# Substitutions at an antibody's interface with an HTH HARE-type domain protein

The target was an HTH HARE-type domain-containing protein from Herbaspirillum huttiense, or possibly one domain of it: MNDFYVHGHTVPAELQLALIAKMQQGPFKAATIQAEACRLGIPEFSDSREPLAMRAADRIIQRERKAGNIELRRPFWVWVRK

The starting binder was an antibody Fv: VH: QVQLQESGPGLVAPSQSLSITCTVSGFSLTDYGVNWVRQPPGKGLEWLGMIKWKGSTRYNSALKSRLSISKDNSKSQVFLKMNSLHTDDTARYYCARLKNNLMDYWGQGTTVTVSS VL: DIVLTQSPASLSASVGETVTITCRASGNIYSNLAWYQQKQGKSPQLLVYYANKLADGVPSRFSGSGSGTQYSLKINSLQPDDFGSYYCQHMIQYGATFGGGTKLEIK

Predicted starting complex, target first:
Amino acid sequence: MNDFYVHGHTVPAELQLALIAKMQQGPFKAATIQAEACRLGIPEFSDSREPLAMRAADRIIQRERKAGNIELRRPFWVWVRK
Amino acid sequence: QVQLQESGPGLVAPSQSLSITCTVSGFSLTDYGVNWVRQPPGKGLEWLGMIKWKGSTRYNSALKSRLSISKDNSKSQVFLKMNSLHTDDTARYYCARLKNNLMDYWGQGTTVTVSS
Amino acid sequence: DIVLTQSPASLSASVGETVTITCRASGNIYSNLAWYQQKQGKSPQLLVYYANKLADGVPSRFSGSGSGTQYSLKINSLQPDDFGSYYCQHMIQYGATFGGGTKLEIK
Repeated sequence: MNDFYVHGHTVPAELQLALIAKMQQGPFKAATIQAEACRLGIPEFSDSREPLAMRAADRIIQRERKAGNIELRRPFWVWVRK
Repeated sequence: QVQLQESGPGLVAPSQSLSITCTVSGFSLTDYGVNWVRQPPGKGLEWLGMIKWKGSTRYNSALKSRLSISKDNSKSQVFLKMNSLHTDDTARYYCARLKNNLMDYWGQGTTVTVSS
Repeated sequence: DIVLTQSPASLSASVGETVTITCRASGNIYSNLAWYQQKQGKSPQLLVYYANKLADGVPSRFSGSGSGTQYSLKINSLQPDDFGSYYCQHMIQYGATFGGGTKLEIK
């Protein structure tokens, strides 16, 4: 697992793994992962007011969905890997 | 050119309150927050707290009951108040710009001595 | 609350040497670590942020590294202007903490 960027801010692999662990704790919304990203050190906004934590959360959610690890079971995402 | 400058009382008696003003230029307090940091003589740096650009504040948990940070955007000023001073509060007090959870520009600091 | 432990507390070195100072966190800080330099009688200055990114104007002989709980600042080919104190710092949107500092002196 490699680091990724949102607006020049690095999202380190260890932080990404912690967000995945949060997904595995129970049903979640995008806001759940955004709040966890903030708790782990991703700023909510950049100095130019880009939504860093929201974009980090969205990017990791889409990656895990495309990998088949989560499904949307409205109104929640759910971890589904066996 | 970004600048920050602290102005404080110099000498304060124990049990009294400390008030320090940070005057900033080269940026707007509507765009960036400010941190407060102190350094006792011959010792390391201690973070006191910050005020963010929207006005929310955070404080060092050990000092939170004695600290208050506020600002006046139109005057480009940030204020630190600390109550119930002890001699252990003797230090150089700095303000520093908050940018993306970093302290990228610092003032020169002002020395406060707490003594009878 | 995160506690940062710097080592060594002080260090003597000669111009031209390479030195490494370390910062250990009490828990995972996810690369939310900065390094500051404070020369004698001066204010601190930002050197490194996000563990390994150099602040503007910082010479490339400074480098930061690490992850998890273990971080380092390396200074290659020491110059006379590099002597002073160095502080690691953890900061997120809820607050900050500093390490105890490392004093780098001329041998």

Residues are numbered sequentially along each chain. Every structure and effect described here was computed, and none was confirmed by experiment.

The site on the target included a helical patch (E14, L15, A18, C38, R39 and L40), the nearby H9, T10 and P12, and a loop running from G41 to R49. In the starting model, the heavy chain met the loop's charged residues, D47 and R49. The light chain covered the helical patch, G41 and the stretch around T10.

## Heavy-chain CDR-H1 and target R49

For the heavy-chain D31S variant, the predicted strength of binding held steady, and the starting design remained the running best. Aspartate had formed a salt bridge with target R49, whereas serine met it through a backbone hydrogen bond. Either the charge pair contributed little or the hydrogen bond made up for it.

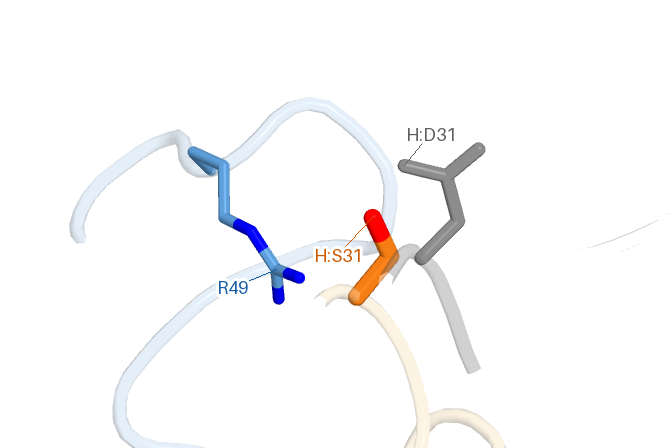
Heavy-chain D31S beside target R49, with the old side chain in gray, the new one in orange and the target in blue. Each close-up shows one of several predicted models, with close polar atoms joined by dashes; the discussion ignores those that don't recur across predictions.

For predicted binding to the target, heavy-chain T30W was neutral. Threonine and tryptophan both made a backbone hydrogen bond to target R49. Such a bond needs no particular side chain, and the large indole ring found no contact of its own, which probably explains the tie.

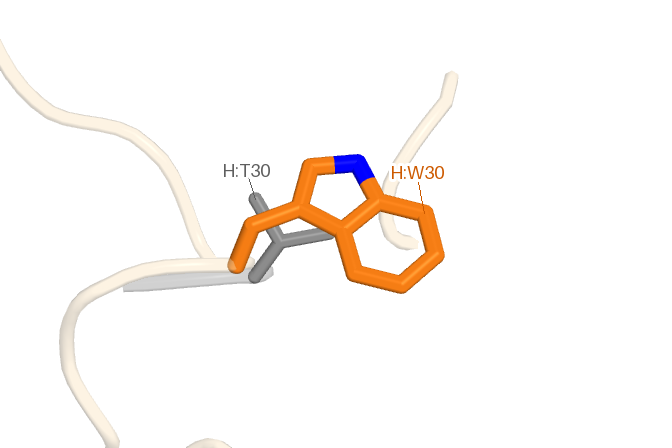
Heavy-chain T30W, with no target residue near enough to be drawn.

Modelled binding after heavy-chain D31Q was essentially unchanged. The salt bridge disappeared, and the uncharged glutamine only grazed target R49. Together with the serine variant, this suggested that the negative charge was dispensable, as it often is when water can compete for a salt bridge.

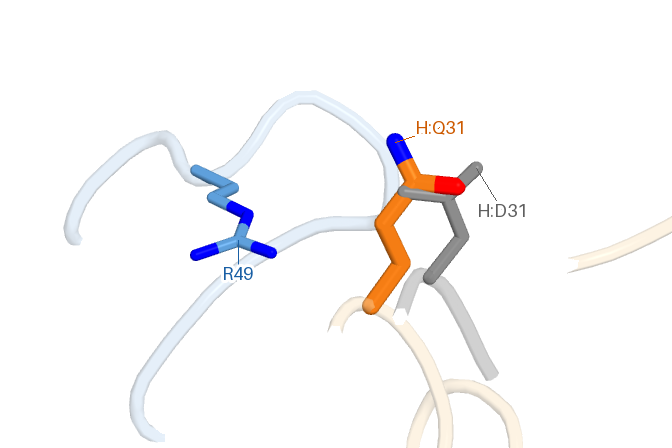
Heavy-chain D31Q beside target R49.

## Light-chain CDR-L2 and target H9

With light-chain Y50S, the computed strength of binding persisted. Tyrosine had rested against target H9 and hydrogen-bonded to it, while the much shorter serine made no lasting contact. Light-chain N32 also stopped packing against target G41. Apparently the interface depended little on these contacts.

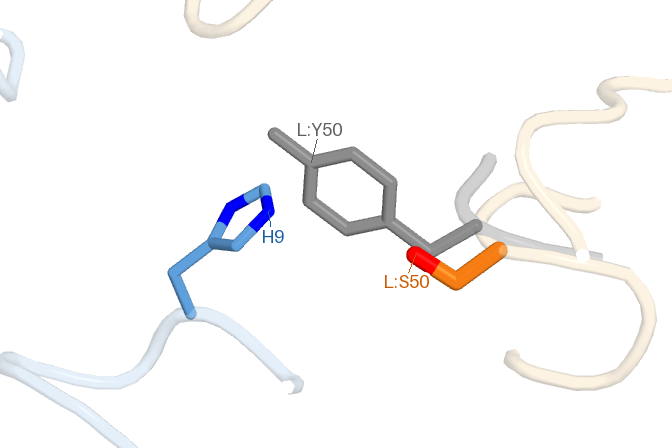
Light-chain Y50S beside target H9.

Light-chain Y50R was predicted to be neutral for binding. Arginine lay against target H9 without reproducing tyrosine's hydrogen bond. Aromatic, small polar and long charged side chains had now fared alike, so the position seemed permissive.

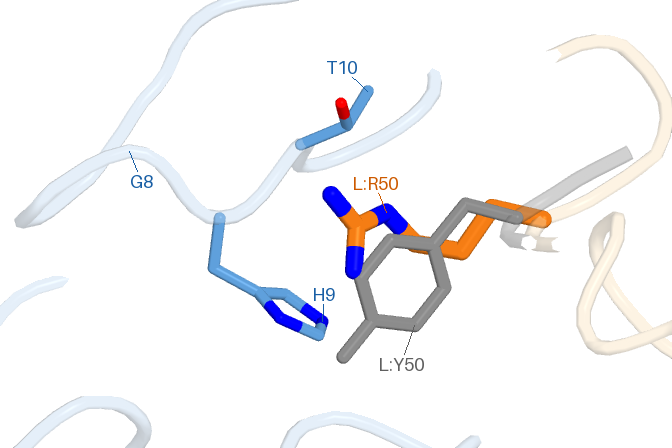
Light-chain Y50R with target G8, H9 and T10.

## Around target D47 and the helical patch

Predicted binding after heavy-chain Y32H, in CDR-H1, stayed about the same. Histidine packed against target D47 as tyrosine had, so a smaller ring appeared sufficient for that contact.

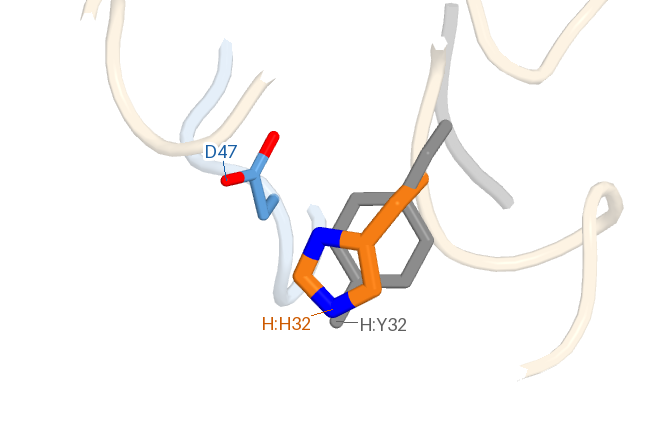
Heavy-chain Y32H beside target D47.

For the variant combining heavy-chain Y32R with light-chain Y30G, Y50N and Y94R, the predicted strength of binding shrank sharply. No reliable bound arrangement emerged, so the new contacts were unknown. Of the old side chains, heavy-chain Y32 had touched target D47, light-chain Y50 had engaged target H9, and light-chain Y94 in CDR-L3 had brushed target R39. Light-chain Y30, in CDR-L1, had spread across target E14, L15, A18 and L40. Glycine has no side chain to cover that largely nonpolar surface, making it a plausible cause, though this variant could not isolate one.

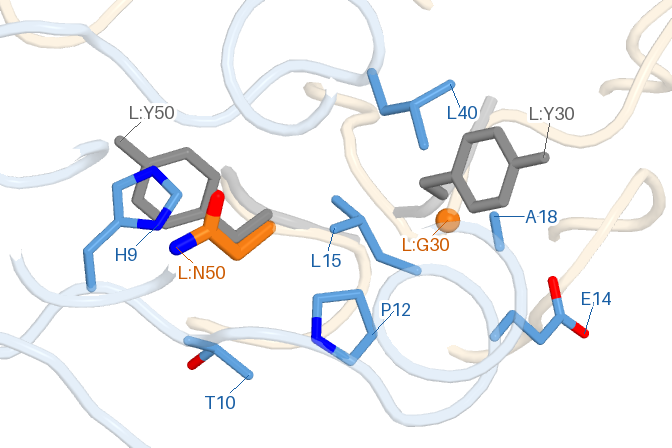
Light-chain Y30G and Y50N, laid onto the earlier design's pose, with target H9, T10, P12, E14, L15, A18 and L40.

Combining heavy-chain D31S, W53T and N100D with light-chain Q93F was highly detrimental to modelled binding. This binder could not be placed with confidence either. Previously, heavy-chain D31 and W53 (CDR-H2) had engaged target R49, heavy-chain N100 (CDR-H3) had hydrogen-bonded to target D47, and light-chain Q93 (CDR-L3) had leaned on target C38. D31S alone had been harmless. An aspartate at heavy-chain 100 might repel target D47, and threonine offers far less packing surface than tryptophan, but the effects could not be separated.

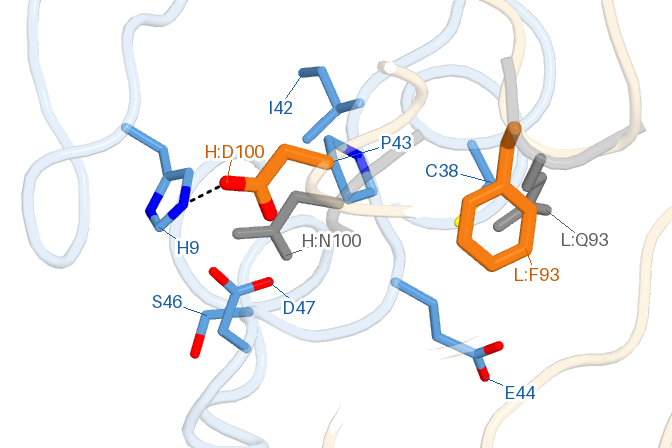
Light-chain Q93F and heavy-chain N100D with target H9, C38, I42, P43, E44, S46 and D47.

Computed binding after light-chain Q93M was about level with the starting design, still the running best. Methionine, similar to glutamine in length and flexibility, preserved the contact with target C38. Heavy-chain N100 also settled against target P43, to no evident benefit.

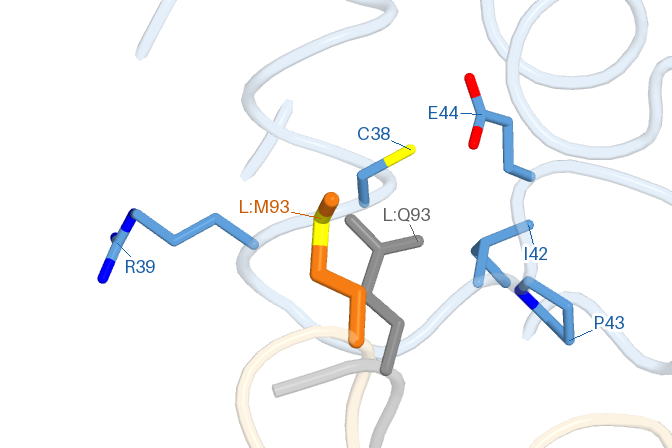
Light-chain Q93M with target C38, R39, I42, P43 and E44.

For the variant joining heavy-chain K99R with light-chain Y30F, Y50F and Y94F, the predicted strength of binding grew, and it became the running best. In CDR-H3, lysine had simply packed against target D47. Arginine kept that contact and added a salt bridge, for which its flat guanidinium group is well shaped.

Each light-chain substitution removed a hydroxyl and kept a ring. Light-chain F30 still covered target E14, L15, A18 and L40. Light-chain F50 traded target H9 for T10 and P12, and light-chain F94 skimmed target C38 as well as R39. Elsewhere, light-chain Q93 gained a hydrogen bond to the backbone of target E44, while light-chain G68, in the framework, lost its backbone hydrogen bond to target E14. The salt bridge may have helped, but none of these substitutions was tested alone.

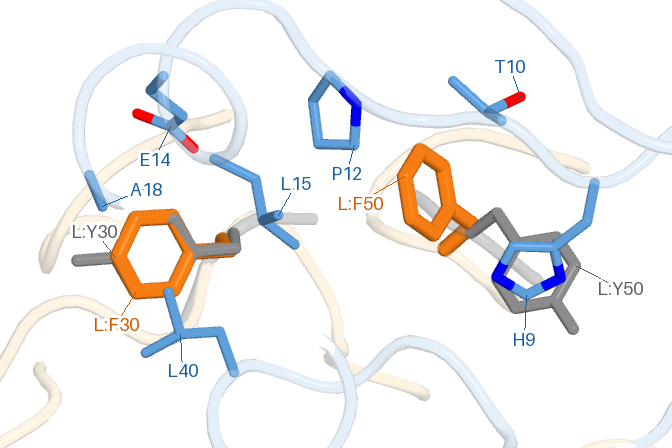
Light-chain Y30F and Y50F with target H9, T10, P12, E14, L15, A18 and L40.

## Light-chain CDR-L1 and the surrounding loops

Light-chain N32L was detrimental to predicted binding and was not kept. Asparagine had hydrogen-bonded to the backbone of target L40. Leucine, whose side chain cannot do so, nestled against target P12, L15 and G41 instead.

Other contacts shifted too. Heavy-chain N101 gained a hydrogen bond to the backbone of target G41, and light-chain S31 gained packing with target P12 and a backbone hydrogen bond to target E14. Light-chain I92 and Q93 lost their packing against target G41 and C38, respectively. The additions seemingly did not repay the loss of asparagine's hydrogen bond and the CDR-L3 packing.

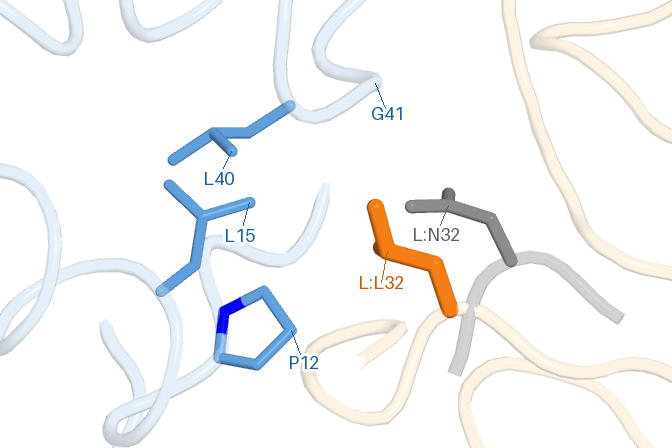
Light-chain N32L with target P12, L15, L40 and G41.

Modelled binding after light-chain N28S improved, making this variant the running best. Asparagine and serine both only brushed target E14, so their own contacts did not explain the gain. The backbone hydrogen bond from light-chain G68 to target E14 returned, however, and the smaller side chain may have helped by letting its neighbours settle.

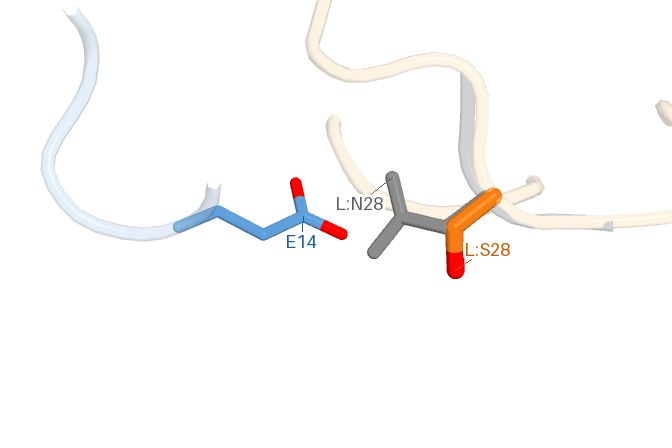
Light-chain N28S beside target E14.

With heavy-chain Y32D, N100M and N101S plus light-chain F30L, the expected strength of binding fell far below the running best. The model offered no trustworthy placement. Y32D put a negative charge where a ring had met target D47, and N100M removed the amide that had hydrogen-bonded to the same residue. Heavy-chain N101 had only grazed target G41 and P43. At light-chain 30, leucine stayed nonpolar but lacked the broad ring that had covered the helical patch. Any of these could have contributed.

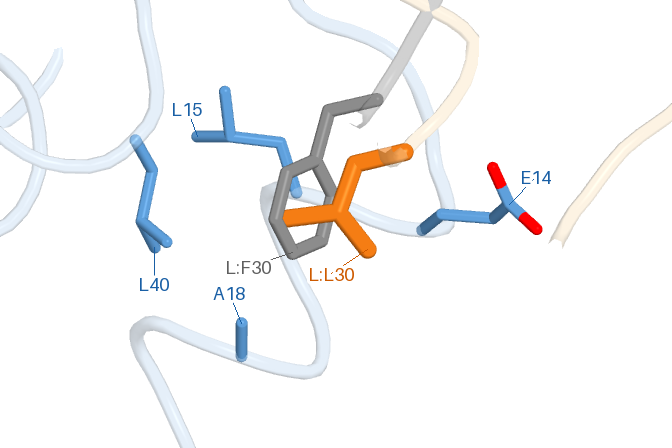
Light-chain F30L with target E14, L15, A18 and L40.

Light-chain F30S alone was severely detrimental to predicted binding. Phenylalanine had lain across target E14, L15, A18 and L40, and with serine no dependable complex was found. Here the loss belonged to a single substitution. A small polar side chain presumably could not cover the leucines and alanine, a reading that also fit the poor variants carrying glycine or leucine, if the patch needed a full ring.

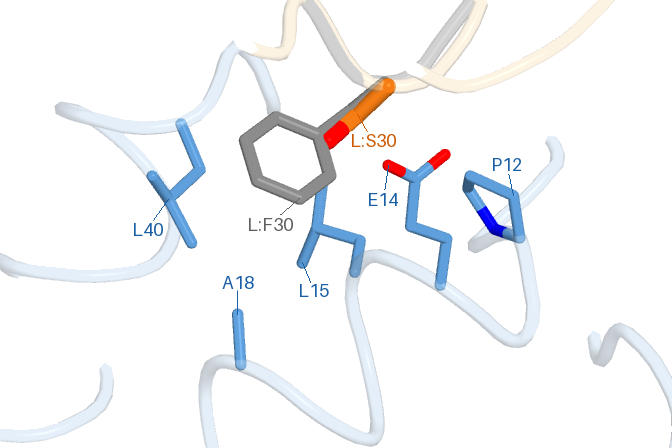
Light-chain F30S, laid onto the earlier design's pose, with target P12, E14, L15, A18 and L40.

Computed binding after light-chain S28A, N32Y, I92T and F94L was roughly unchanged, and the running best stood. Light-chain Y32 hydrogen-bonded to the backbone of target T10 instead of L40, and packed against target L15, L40, G41 and I42. Light-chain A28 still skimmed target E14, and light-chain T92 kept the contact with target G41. Light-chain L94 only grazed target R39, whereas phenylalanine had packed against target C38 in the running best.

Heavy-chain W53 gained packing with target F45, and heavy-chain N101 a hydrogen bond to the backbone of target G41. Meanwhile, light-chain K53, G68 and Q93 lost their hydrogen bonds to target T10, E14 and E44, respectively. Gains and losses may have cancelled. Unlike leucine at light-chain 32, tyrosine still bonded to the target's backbone, which may be why it was tolerated in this company.

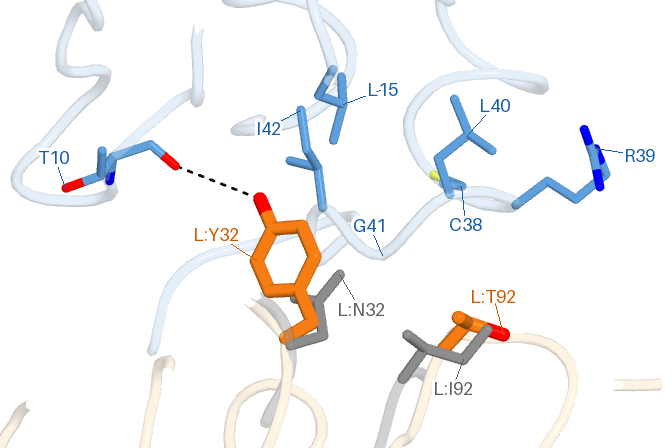
Light-chain N32Y and I92T with target T10, L15, C38, R39, L40, G41 and I42.

## The whole interface

The best design overall carried heavy-chain K99R and light-chain N28S, Y30F, Y50F and Y94F. It was predicted to bind better than the start, with moderate confidence in the modelled interface.

Its sequence was: VH: QVQLQESGPGLVAPSQSLSITCTVSGFSLTDYGVNWVRQPPGKGLEWLGMIKWKGSTRYNSALKSRLSISKDNSKSQVFLKMNSLHTDDTARYYCARLRNNLMDYWGQGTTVTVSS VL: DIVLTQSPASLSASVGETVTITCRASGSIFSNLAWYQQKQGKSPQLLVYFANKLADGVPSRFSGSGSGTQYSLKINSLQPDDFGSYYCQHMIQFGATFGGGTKLEIK

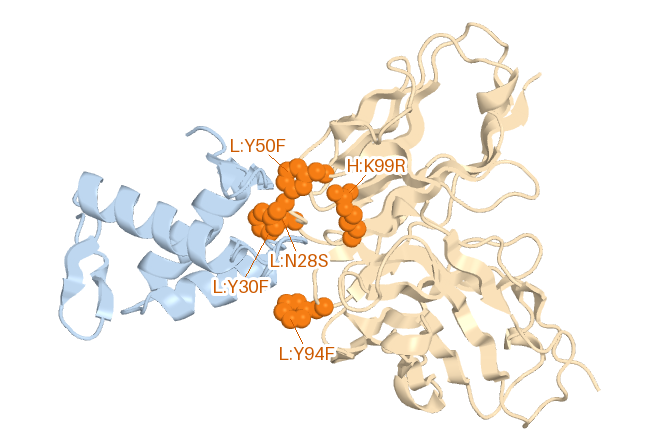
The final complex, with the target in pale blue, the binder in pale orange and the side chains that differ from the start as orange spheres.

The predictions most clearly favored an aromatic ring at light-chain 30, tyrosine or phenylalanine, over target L15, A18 and L40. At light-chain 32 they appeared to prefer a side chain able to hydrogen-bond to the target's backbone, and at light-chain 28 serine did better than asparagine. Around target D47, the favored design offered a ring at heavy-chain 32, arginine at heavy-chain 99 and asparagine at heavy-chain 100. Support for those last two came only from combined substitutions, as it did for the phenylalanines at light-chain 50 and 94.

Heavy-chain 30 and 31 and light-chain 50 tolerated quite different side chains. The predictions argued against a small polar residue at light-chain 30 and leucine at light-chain 32, and, less certainly, against placing negative charge beside target D47.